# Fitting a nanobody to the glycine cleavage system H protein

How does a binder cover a greasy surface that has charges all around it? This site on the bacterial glycine cleavage system H protein posed that problem, with alanines, leucines and tyrosines lying beside aspartates, glutamates and lysines. Burying a hydrocarbon side chain is generally favorable, but taking water away from a charge is costly unless something replaces it.

The target sequence: MKFTKDHEWVEITGNEAFVGITAYAAEALGDVVFVEIPDVGKTLKKGDSFAVVESVKAASDVYAPVSGEVIEANTDLSGAPETINAVPEAGGWIAKIKLSDVSELDALMDRAAYEDYLSTL

The starting nanobody: ELQLVESGGGLVQAGGSLTVSCAASGRRLVITDFGWSRQAPGKERELVAVISLRGRTTYADTVKGRFTISRDNAKNTLYLQMNSLKPEDTAMYYCAAEGLFRADVTYWGQGTQVTVSG

The predicted pose of the binder on its target:
């Protein structure tokens, strides 16, 4: 699993990746009450808004950590948005992306680097 | 979209105190880093103080011990208590914020003027 400074995670399998938000981000948002999941077939560039996570205190765009095409979206989040709080880095995945630029993975942090980053926050 | 509005600036005598505040409104974001910068005439904008979501504070050396940054997360409001003010603290004071998911994007207010006279 790889991480961004914007608290997104990426789990890579071949040329595909699952994407979600970290446990830190889920805690910072509070109780999630709504998730706008992306449309399957949408083409994303790194930095594009691809989802919205709304809690009791905030609504935030989630931005694509990598470029690619959305090939699957987690429809369980539409009926059970609290899954993001319960299992943010597992069942709380938001989208599955077919990667278009694998070189973008080189800038991502591993878990140890991300935990070090969190300690400075 | 997130809007930051500073208030509380004004004219104050050297040695005096002033509180400036910044209200965040519009789009509701989780603000992670919330801070103050200042710009004196003819000078570059400089960081004054930052407070993180978890309450960690950082101050410029020139204001340490005189200025106190704080935030009210329920009101989405940032404060700067300025004590023992000096003429060199005269500047436009700007509020700045970073959101949870775009830490590389900084939102800025329009500023509030603080003028310290001898």
């Amino acid at each position: 699993m790889k991480f961004t400074k914007d608290h997104e995670w990426v789990e890579i399998t071949g040329n595909e990746a699952f994407v979600g938000i970290t446990a830190y981000a889920a805690e910072a948002l509070g109780d999630v009450v709504f998730v706008e999941i992306p449309d399957v077939g949408k083409t994303l560039k790194k930095g594009d808004s691809f989802a919205v996570v709304e809690s009791v205190k905030a609504a935030s765009d989630v931005y694509a950590p990598v470029s690619g095409e959305v090939i699957e979206a987690n429809t369980d989040l539409s009926g059970a948005p609290e899954t993001i709080n319960a299992v943010p880095e597992a069942g709380g995945w938001i989208a599955k992306i077919k990667l278009s630029d694998v070189s973008e993975l080189d800038a991502l942090m591993d878990r140890a680097a991300y935990e070090d980053y969190l300690s400075t926050l | 979209e997130l809007q930051l509005v500073e208030s509380g600036g004004g004219l104050v005598q050297a040695g005096g105190s002033l509180t400036v505040s910044c209200a965040a409104s519009g789009r509701r974001l989780v603000i992670t880093d919330f801070g103050w910068s200042r710009q004196a005439p003819g000078k570059e904008r400089e960081l004054v103080a930052v407070i993180s979501l978890r309450g960690r504070t950082t101050y410029a050396d020139t204001v340490k011990g005189r200025f106190t940054i704080s935030r009210d997360n329920a009101k989405n409001t940032l404060y700067l208590q300025m004590n023992s003010l000096k003429p060199e603290d005269t500047a436009m004071y700007y509020c700045a914020a970073e959101g949870l998911f775009r830490a590389d994007v900084t939102y800025w207010g329009q500023g509030t003027q603080v003028t310290v006279s001898g």

All structures and binding outcomes here were computational predictions, and none was checked by experiment.

The nanobody began with all three binding loops in contact. CDR1 met a target strand and a neighboring helix, CDR2 touched that helix, and CDR3 reached both helix and strand. Each mutant was built on the baseline, meaning the best design so far, and compared with it. Residues belong to the nanobody unless labelled as the target's.

## 1. Threonine 32 to isoleucine

Changing threonine 32 to isoleucine in CDR1 weakened the modelled interaction. Thr32 had no steady contact to lose, and the mutant could not be placed reliably on the target, so the contacts did not explain the result.

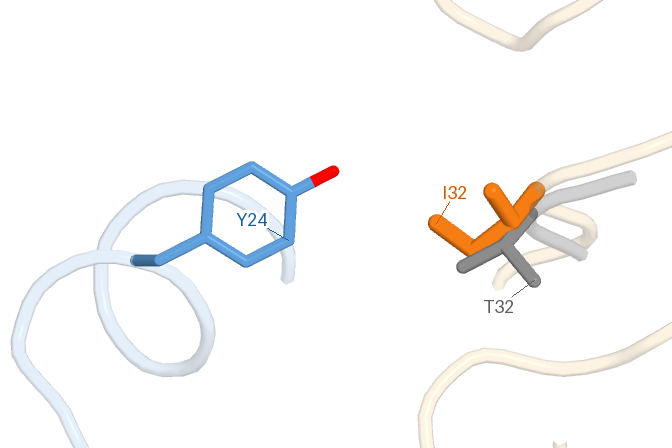
Threonine 32 to isoleucine near target Tyr24, with the old side chain in gray, the new one in orange and target residues in blue. Throughout, dashed lines are the polar contacts of just the one model drawn; the text counts only contacts that most of the models share.

## 2. Leucine 100 to isoleucine, arginine 102 to tyrosine

Two CDR3 changes, leucine 100 to isoleucine and arginine 102 to tyrosine, made the modelled interaction much weaker. Leu100 had nestled among target His7, Ala25, Ala28 and Leu29, while Arg102 lay against target Tyr63. The mutant's position was uncertain. Either isoleucine's earlier branch or tyrosine's rigid ring may have fitted poorly.

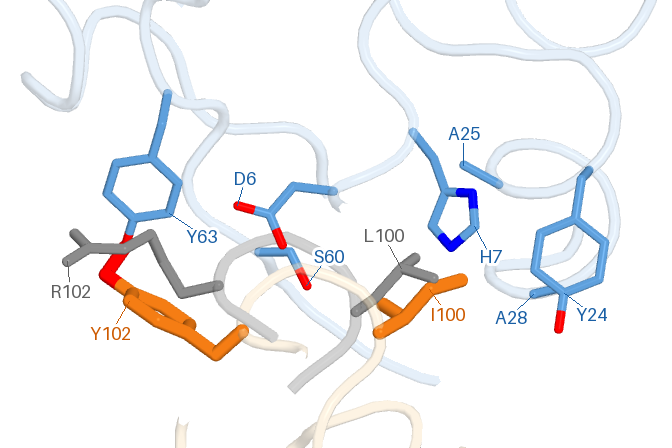
Leucine 100 to isoleucine and arginine 102 to tyrosine, with target His7, Ala25, Ala28 and Tyr63.

## 3. Serine 52 to arginine, arginine 56 to glycine

The modelled interaction got weaker with serine 52 to arginine and arginine 56 to glycine, both in CDR2. Ser52 had grazed target Leu121, and Arg56 target Thr120 and Leu121. No dependable complex emerged, leaving crowding at 52 and extra flexibility at 56 as possible causes.

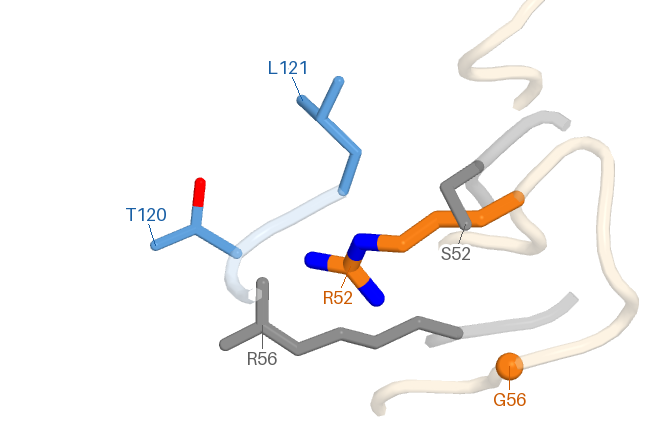
Serine 52 to arginine and arginine 56 to glycine beside target Thr120 and Leu121.

## 4. Arginine 102 to leucine

Changing arginine 102 to leucine left the modelled interaction about the same, and the baseline stood. Both side chains rested on target Tyr63, suggesting that this contact relied on carbon atoms more than charge. Nearby, Leu100 lost touch with target His7.

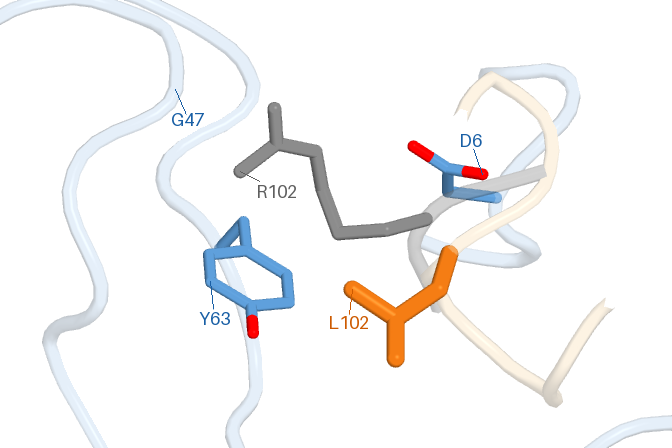
Arginine 102 to leucine near target Asp6 and Tyr63.

## 5. Aspartate 33 to leucine, arginine 56 to lysine

Together, aspartate 33 to leucine in CDR1 and arginine 56 to lysine made little difference to the modelled interaction. Asp33 had lacked a steady partner, whereas Leu33 reached target Leu121. Position 56 shifted its faint contact to target Ser119. Arg28 also gained a salt bridge to target Glu54 and contact with target Ala58. These additions brought no clear benefit, and neither change was kept.

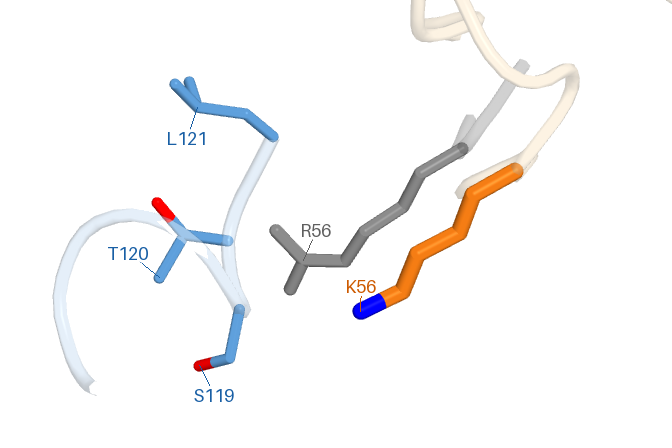
Arginine 56 to lysine beside target Ser119, Thr120 and Leu121.

## 6. Arginine 28 to methionine, arginine 54 to leucine

Changing arginine 28 to methionine in CDR1 and arginine 54 to leucine in CDR2 gave a weaker modelled interaction. Arg28 had formed a backbone-to-backbone hydrogen bond with target Ala59, and Arg54 had leaned on target Tyr24. The mutant had no trustworthy placement, though losing positive charge near an acidic target may have mattered.

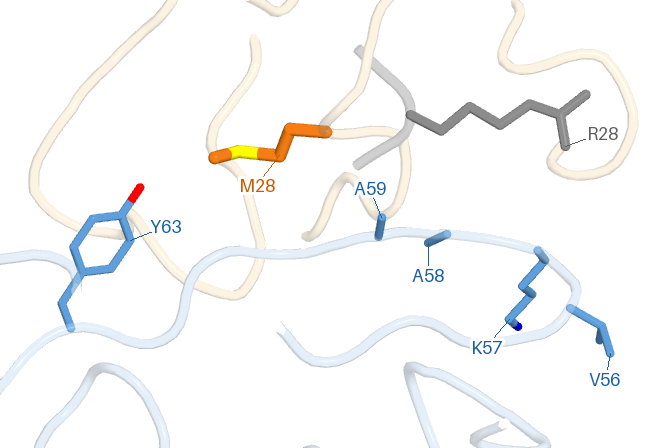
Arginine 28 to methionine, overlaid on the baseline's pose, near target Val56, Lys57, Ala58 and Ala59.

## 7. Arginine 28 to tyrosine, arginine 54 to tryptophan

With arginine 28 to tyrosine and arginine 54 to tryptophan, the modelled interaction again weakened. The complex was too uncertain to show whether the contacts with target Ala59 and Tyr24 survived. Aromatic rings, like the previous uncharged pair, apparently could not stand in for these arginines.

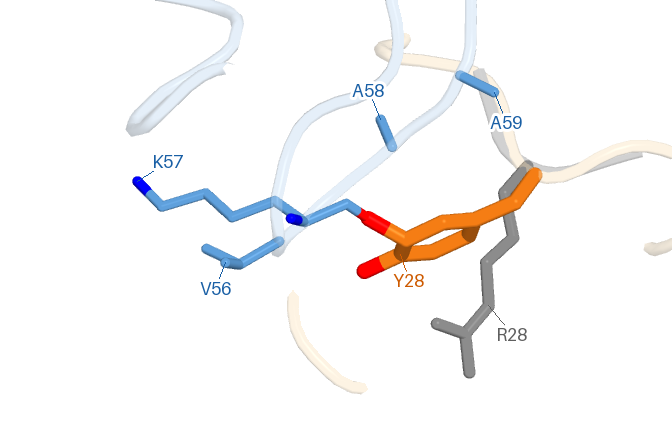
Arginine 28 to tyrosine alongside target Val56, Lys57, Ala58 and Ala59.

## 8. Threonine 32 to isoleucine, aspartate 33 to leucine

Combining threonine 32 to isoleucine with aspartate 33 to leucine strengthened the modelled interaction, and this mutant became the baseline. Neither polar residue had held a steady contact. Now Ile32 met target Tyr24, both new side chains touched target Leu121, and Asp104 no longer sat near the like charge of target Asp6.

The pair plausibly formed a hydrophobic patch around the target's terminal leucine. Context mattered, since Ile32 alone had been harmful and Leu33 alongside Lys56 had been neutral.

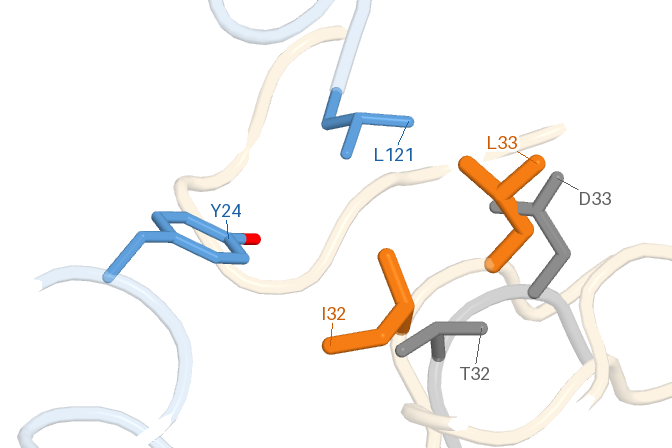
Threonine 32 to isoleucine and aspartate 33 to leucine, with target Tyr24 and Leu121.

## 9. Arginine 28 to phenylalanine, phenylalanine 101 to tyrosine

Changing arginine 28 to phenylalanine and phenylalanine 101 to tyrosine sharply weakened the modelled interaction. Arg28 had hydrogen-bonded to the backbone of target Val56, Lys57 and Ala59, while Phe28 merely touched target Ala58. In CDR3, Phe101 had sat among target Ile21, Ala25, Leu29, Ser60 and Tyr63, of which Tyr101 retained only the last. Its hydroxyl may have suited that largely nonpolar pocket poorly, but either change could have been responsible.

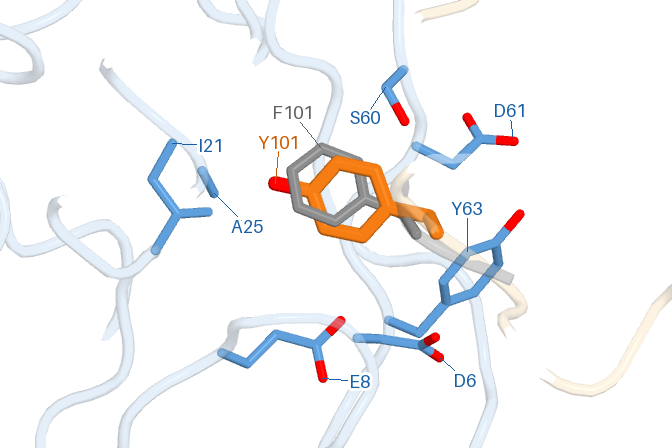
Phenylalanine 101 to tyrosine, with target Ile21, Ala25, Ser60 and Tyr63.

## 10. Leucine 29 to glycine, arginine 56 to lysine

Leucine 29 to glycine in CDR1, paired with arginine 56 to lysine, left the modelled interaction far weaker. The nanobody's Leu29 had only brushed target Ala58, while Arg56 lay against target Thr120 and hydrogen-bonded to its backbone. The mutant found no convincing position. Lys56 had appeared in a neutral mutant earlier, so a loosened CDR1 was a plausible but unproven cause.

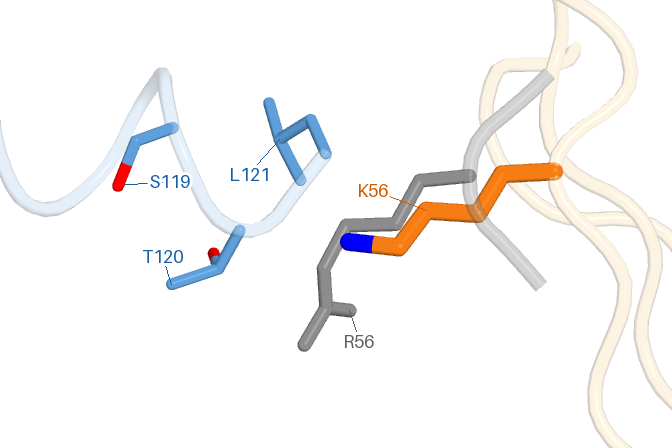
Arginine 56 to lysine near target Ser119, Thr120 and Leu121.

## 11. Leucine 53 to valine, arginine 54 to proline

After the CDR2 changes leucine 53 to valine and arginine 54 to proline, the modelled interaction was much weaker. Leu53 had covered target Ala28, and Arg54 had skimmed target Tyr24 and Leu121. The new contacts could not be established. Valine's shorter reach or proline's constrained backbone may have spoiled the loop's fit.

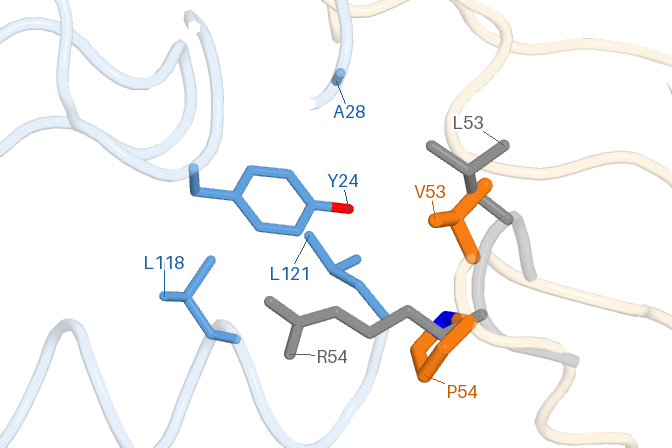
Leucine 53 to valine and arginine 54 to proline, overlaid on the baseline's pose, with target Tyr24, Ala28 and Leu121.

## 12. Isoleucine 32 to phenylalanine, phenylalanine 101 to asparagine

Changing isoleucine 32 to phenylalanine and phenylalanine 101 to asparagine greatly weakened the modelled interaction. Ile32 had touched target Tyr24 and Leu121, and Phe101 had occupied its pocket. With no reliable structure for the mutant, both excess bulk at 32 and a small polar group at 101 remained suspects.

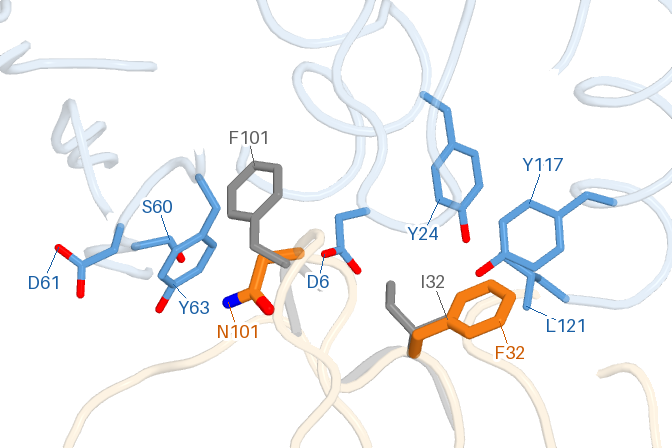
Isoleucine 32 to phenylalanine and phenylalanine 101 to asparagine, overlaid on the baseline's pose, with target Tyr24, Ser60, Tyr63 and Leu121.

## 13. Phenylalanine 101 to arginine, arginine 102 to lysine

Phenylalanine 101 to arginine and arginine 102 to lysine produced a weaker modelled interaction. Arg101 formed a salt bridge with target Asp6 and a hydrogen bond to target Tyr63. Lys102 traded target Tyr63 for target Lys5 and a backbone hydrogen bond to target Asp6, and Arg54 paired with target Glu27.

However, position 101 left most of its pocket, while Ser52, Arg56 and Leu100 lost their packing against target Leu121, Thr120 and Ala28, respectively. The new polar bonds apparently did not repay those losses.

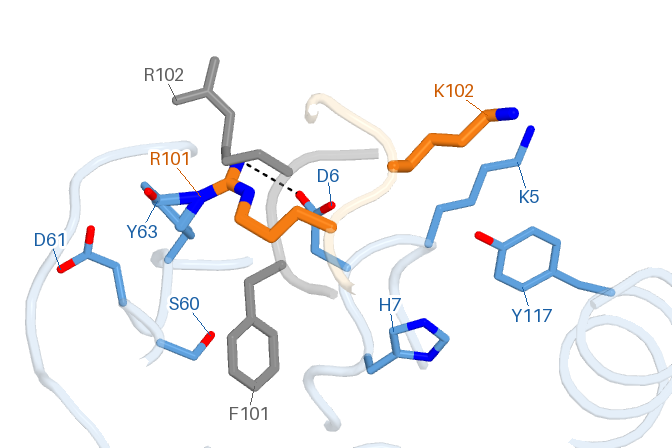
Phenylalanine 101 to arginine and arginine 102 to lysine near target Lys5, Asp6 and Tyr63.

## 14. Arginine 102 to leucine

On the baseline carrying Ile32 and Leu33, arginine 102 to leucine made the modelled interaction stronger and was carried forward. Leucine lay against target Tyr63 as arginine had, while Arg28 stopped resting on target Lys57. A nonpolar side chain suits an aromatic neighbor, but the contacts did not explain why this change helped here after being neutral in mutant 4.

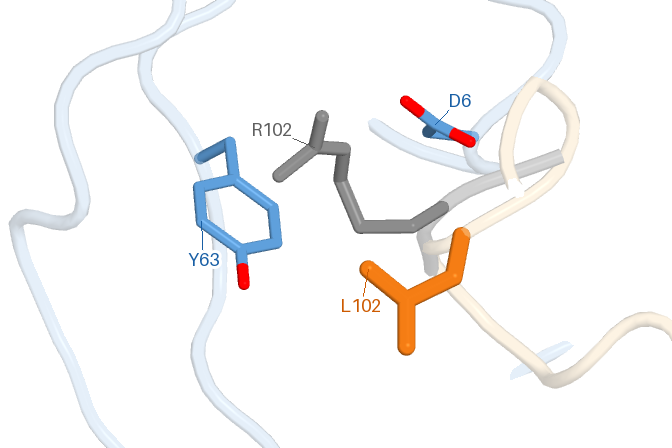
Arginine 102 to leucine beside target Asp6 and Tyr63.

## 15. Serine 52 to tryptophan, arginine 54 to leucine

With serine 52 to tryptophan and arginine 54 to leucine, the modelled interaction became far weaker. Ser52 had fitted against target Leu121, and Arg54 against target Tyr24. The mutant's arrangement was unresolved. Tryptophan may have been too large for the space, although its effect could not be separated from losing the arginine.

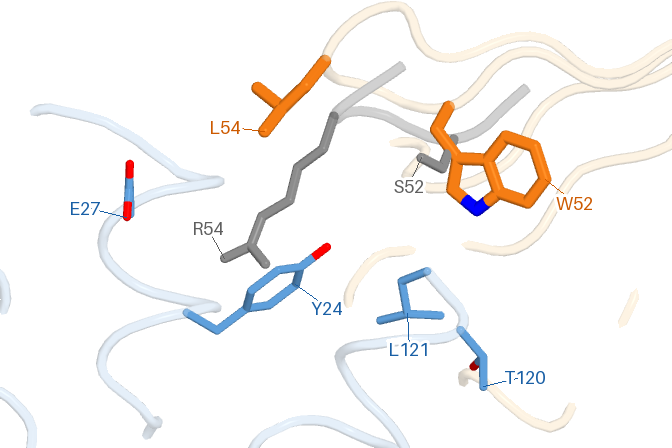
Serine 52 to tryptophan and arginine 54 to leucine, with target Tyr24, Glu27 and Leu121.

## 16. Arginine 56 to histidine, glycine 99 to isoleucine

Arginine 56 to histidine, together with glycine 99 to isoleucine in CDR3, yielded a stronger modelled interaction, and both joined the baseline. Arg56 had only skimmed target Ser119, Thr120 and Leu121, whereas His56 settled against target Thr120. Arg54 gained contact with target Leu121, and Leu100 lost target Ala28. Position 99 had no steady contact before or after. Histidine's compact ring may have fitted better, or isoleucine may have stiffened CDR3.

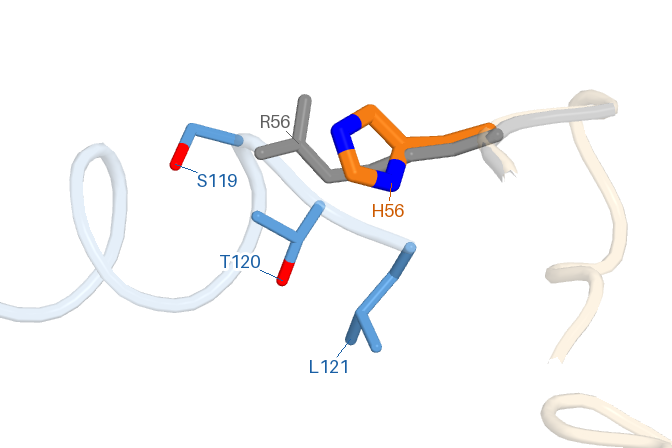
Arginine 56 to histidine beside target Ser119, Thr120 and Leu121.

## 17. Arginine 28 to isoleucine, leucine 102 to arginine

Changing arginine 28 to isoleucine and leucine 102 to arginine weakened the modelled interaction. Ile28 still touched target Lys57 and Ala58, but lost the salt bridge to target Glu54 and the hydrogen bonds to target Val56 and Ala59. Position 102 kept its contacts with target Asp6 and Tyr63. The missing polar bonds offered one explanation, though undoing the helpful change at 102 could also have contributed.

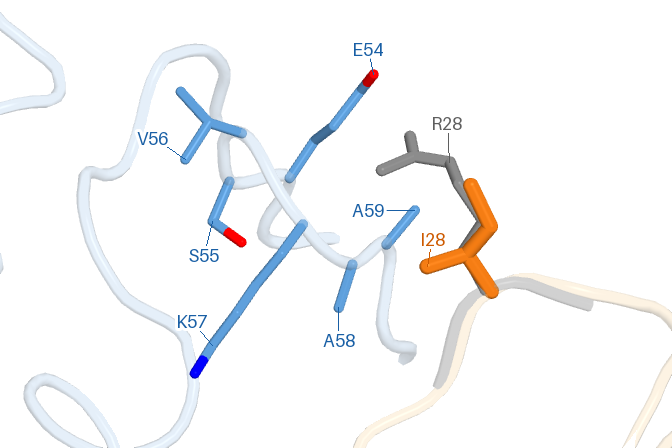
Arginine 28 to isoleucine, with target Glu54, Val56, Lys57, Ala58 and Ala59.

## 18. Serine 52 to glutamine

Changing serine 52 to glutamine made the modelled interaction much weaker. Gln52 touched target Leu121 as serine had, but Ile32, Leu33 and Arg54 all lost their hold on that residue. The longer side chain probably kept its neighbors away, which agreed with the results for mutants carrying arginine or tryptophan here.

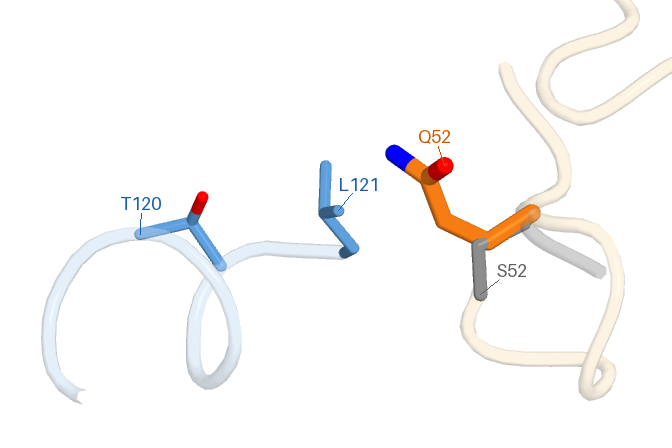
Serine 52 to glutamine near target Thr120 and Leu121.

## 19. Arginine 54 to valine, phenylalanine 101 to threonine

Arginine 54 to valine and phenylalanine 101 to threonine left the modelled interaction far weaker. Arg54 had touched target Tyr24 and Leu121 and formed a salt bridge with target Glu27, while Phe101 had filled its pocket, now including target Val62. The mutant could not be positioned with confidence. Its short, branched replacements probably lacked the reach for those contacts.

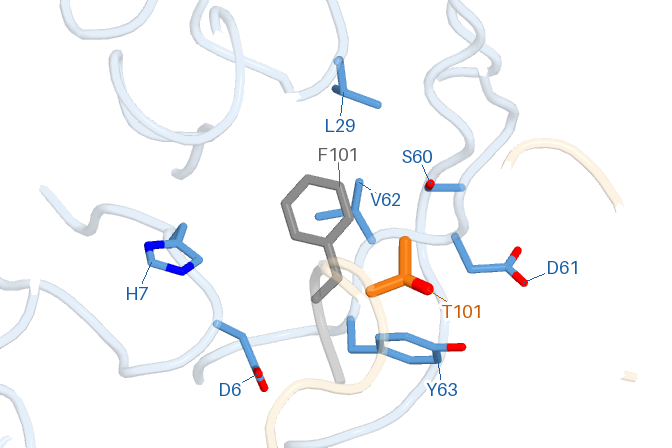
Phenylalanine 101 to threonine, overlaid on the baseline's pose, with target Leu29, Ser60, Val62 and Tyr63.

## What this target wants from a binder

Mutant 16 was the best design, carrying Ile32, Leu33, His56, Ile99 and Leu102. Its interface was confidently predicted, and its modelled interaction was much stronger than the starting nanobody's.

Its sequence: ELQLVESGGGLVQAGGSLTVSCAASGRRLVIILFGWSRQAPGKERELVAVISLRGHTTYADTVKGRFTISRDNAKNTLYLQMNSLKPEDTAMYYCAAEILFLADVTYWGQGTQVTVSG

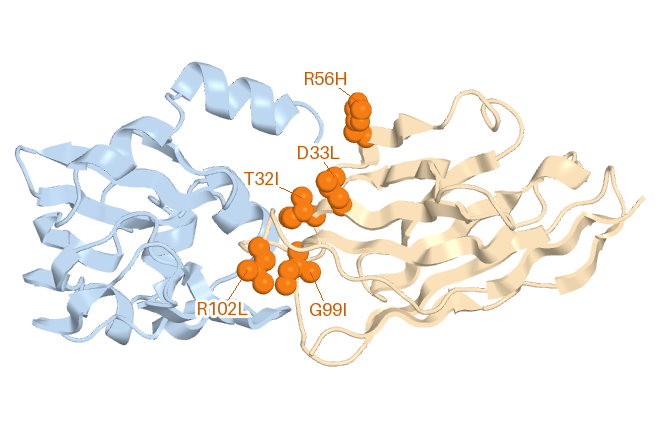
The whole final complex, with the target in pale blue, the nanobody in pale orange and side chains that differ from the start as orange spheres.

The predictions favored a hydrophobic center, with Phe101 in the pocket lined by target Ile21, Ala25, Leu29, Ser60, Val62 and Tyr63. Around it, Leu100, Val30 and Leu53 covered the target helix, and Leu102 lay against target Tyr63. They also favored a second cluster around target Leu121, built from Ile32 and Leu33 together with a small serine at 52. His56, beside target Thr120, and Ile99 were tested only as a pair.

At the edges, the favored design matched target acids with arginines: Arg27 with target Asp61, Arg28 with target Glu54, and Arg54 with target Glu27. Backbone hydrogen bonds linked Arg28 to target Ala59, and Leu102 and Ala103 to target Asp6.

The clearest thing to avoid was a larger side chain at 52. Every mutant that replaced Phe101 with something more polar, or removed Arg28 or Arg54, was also predicted to bind more weakly, although each carried a second change. The same caution applied to glycine at 29, proline at 54 and isoleucine at 100.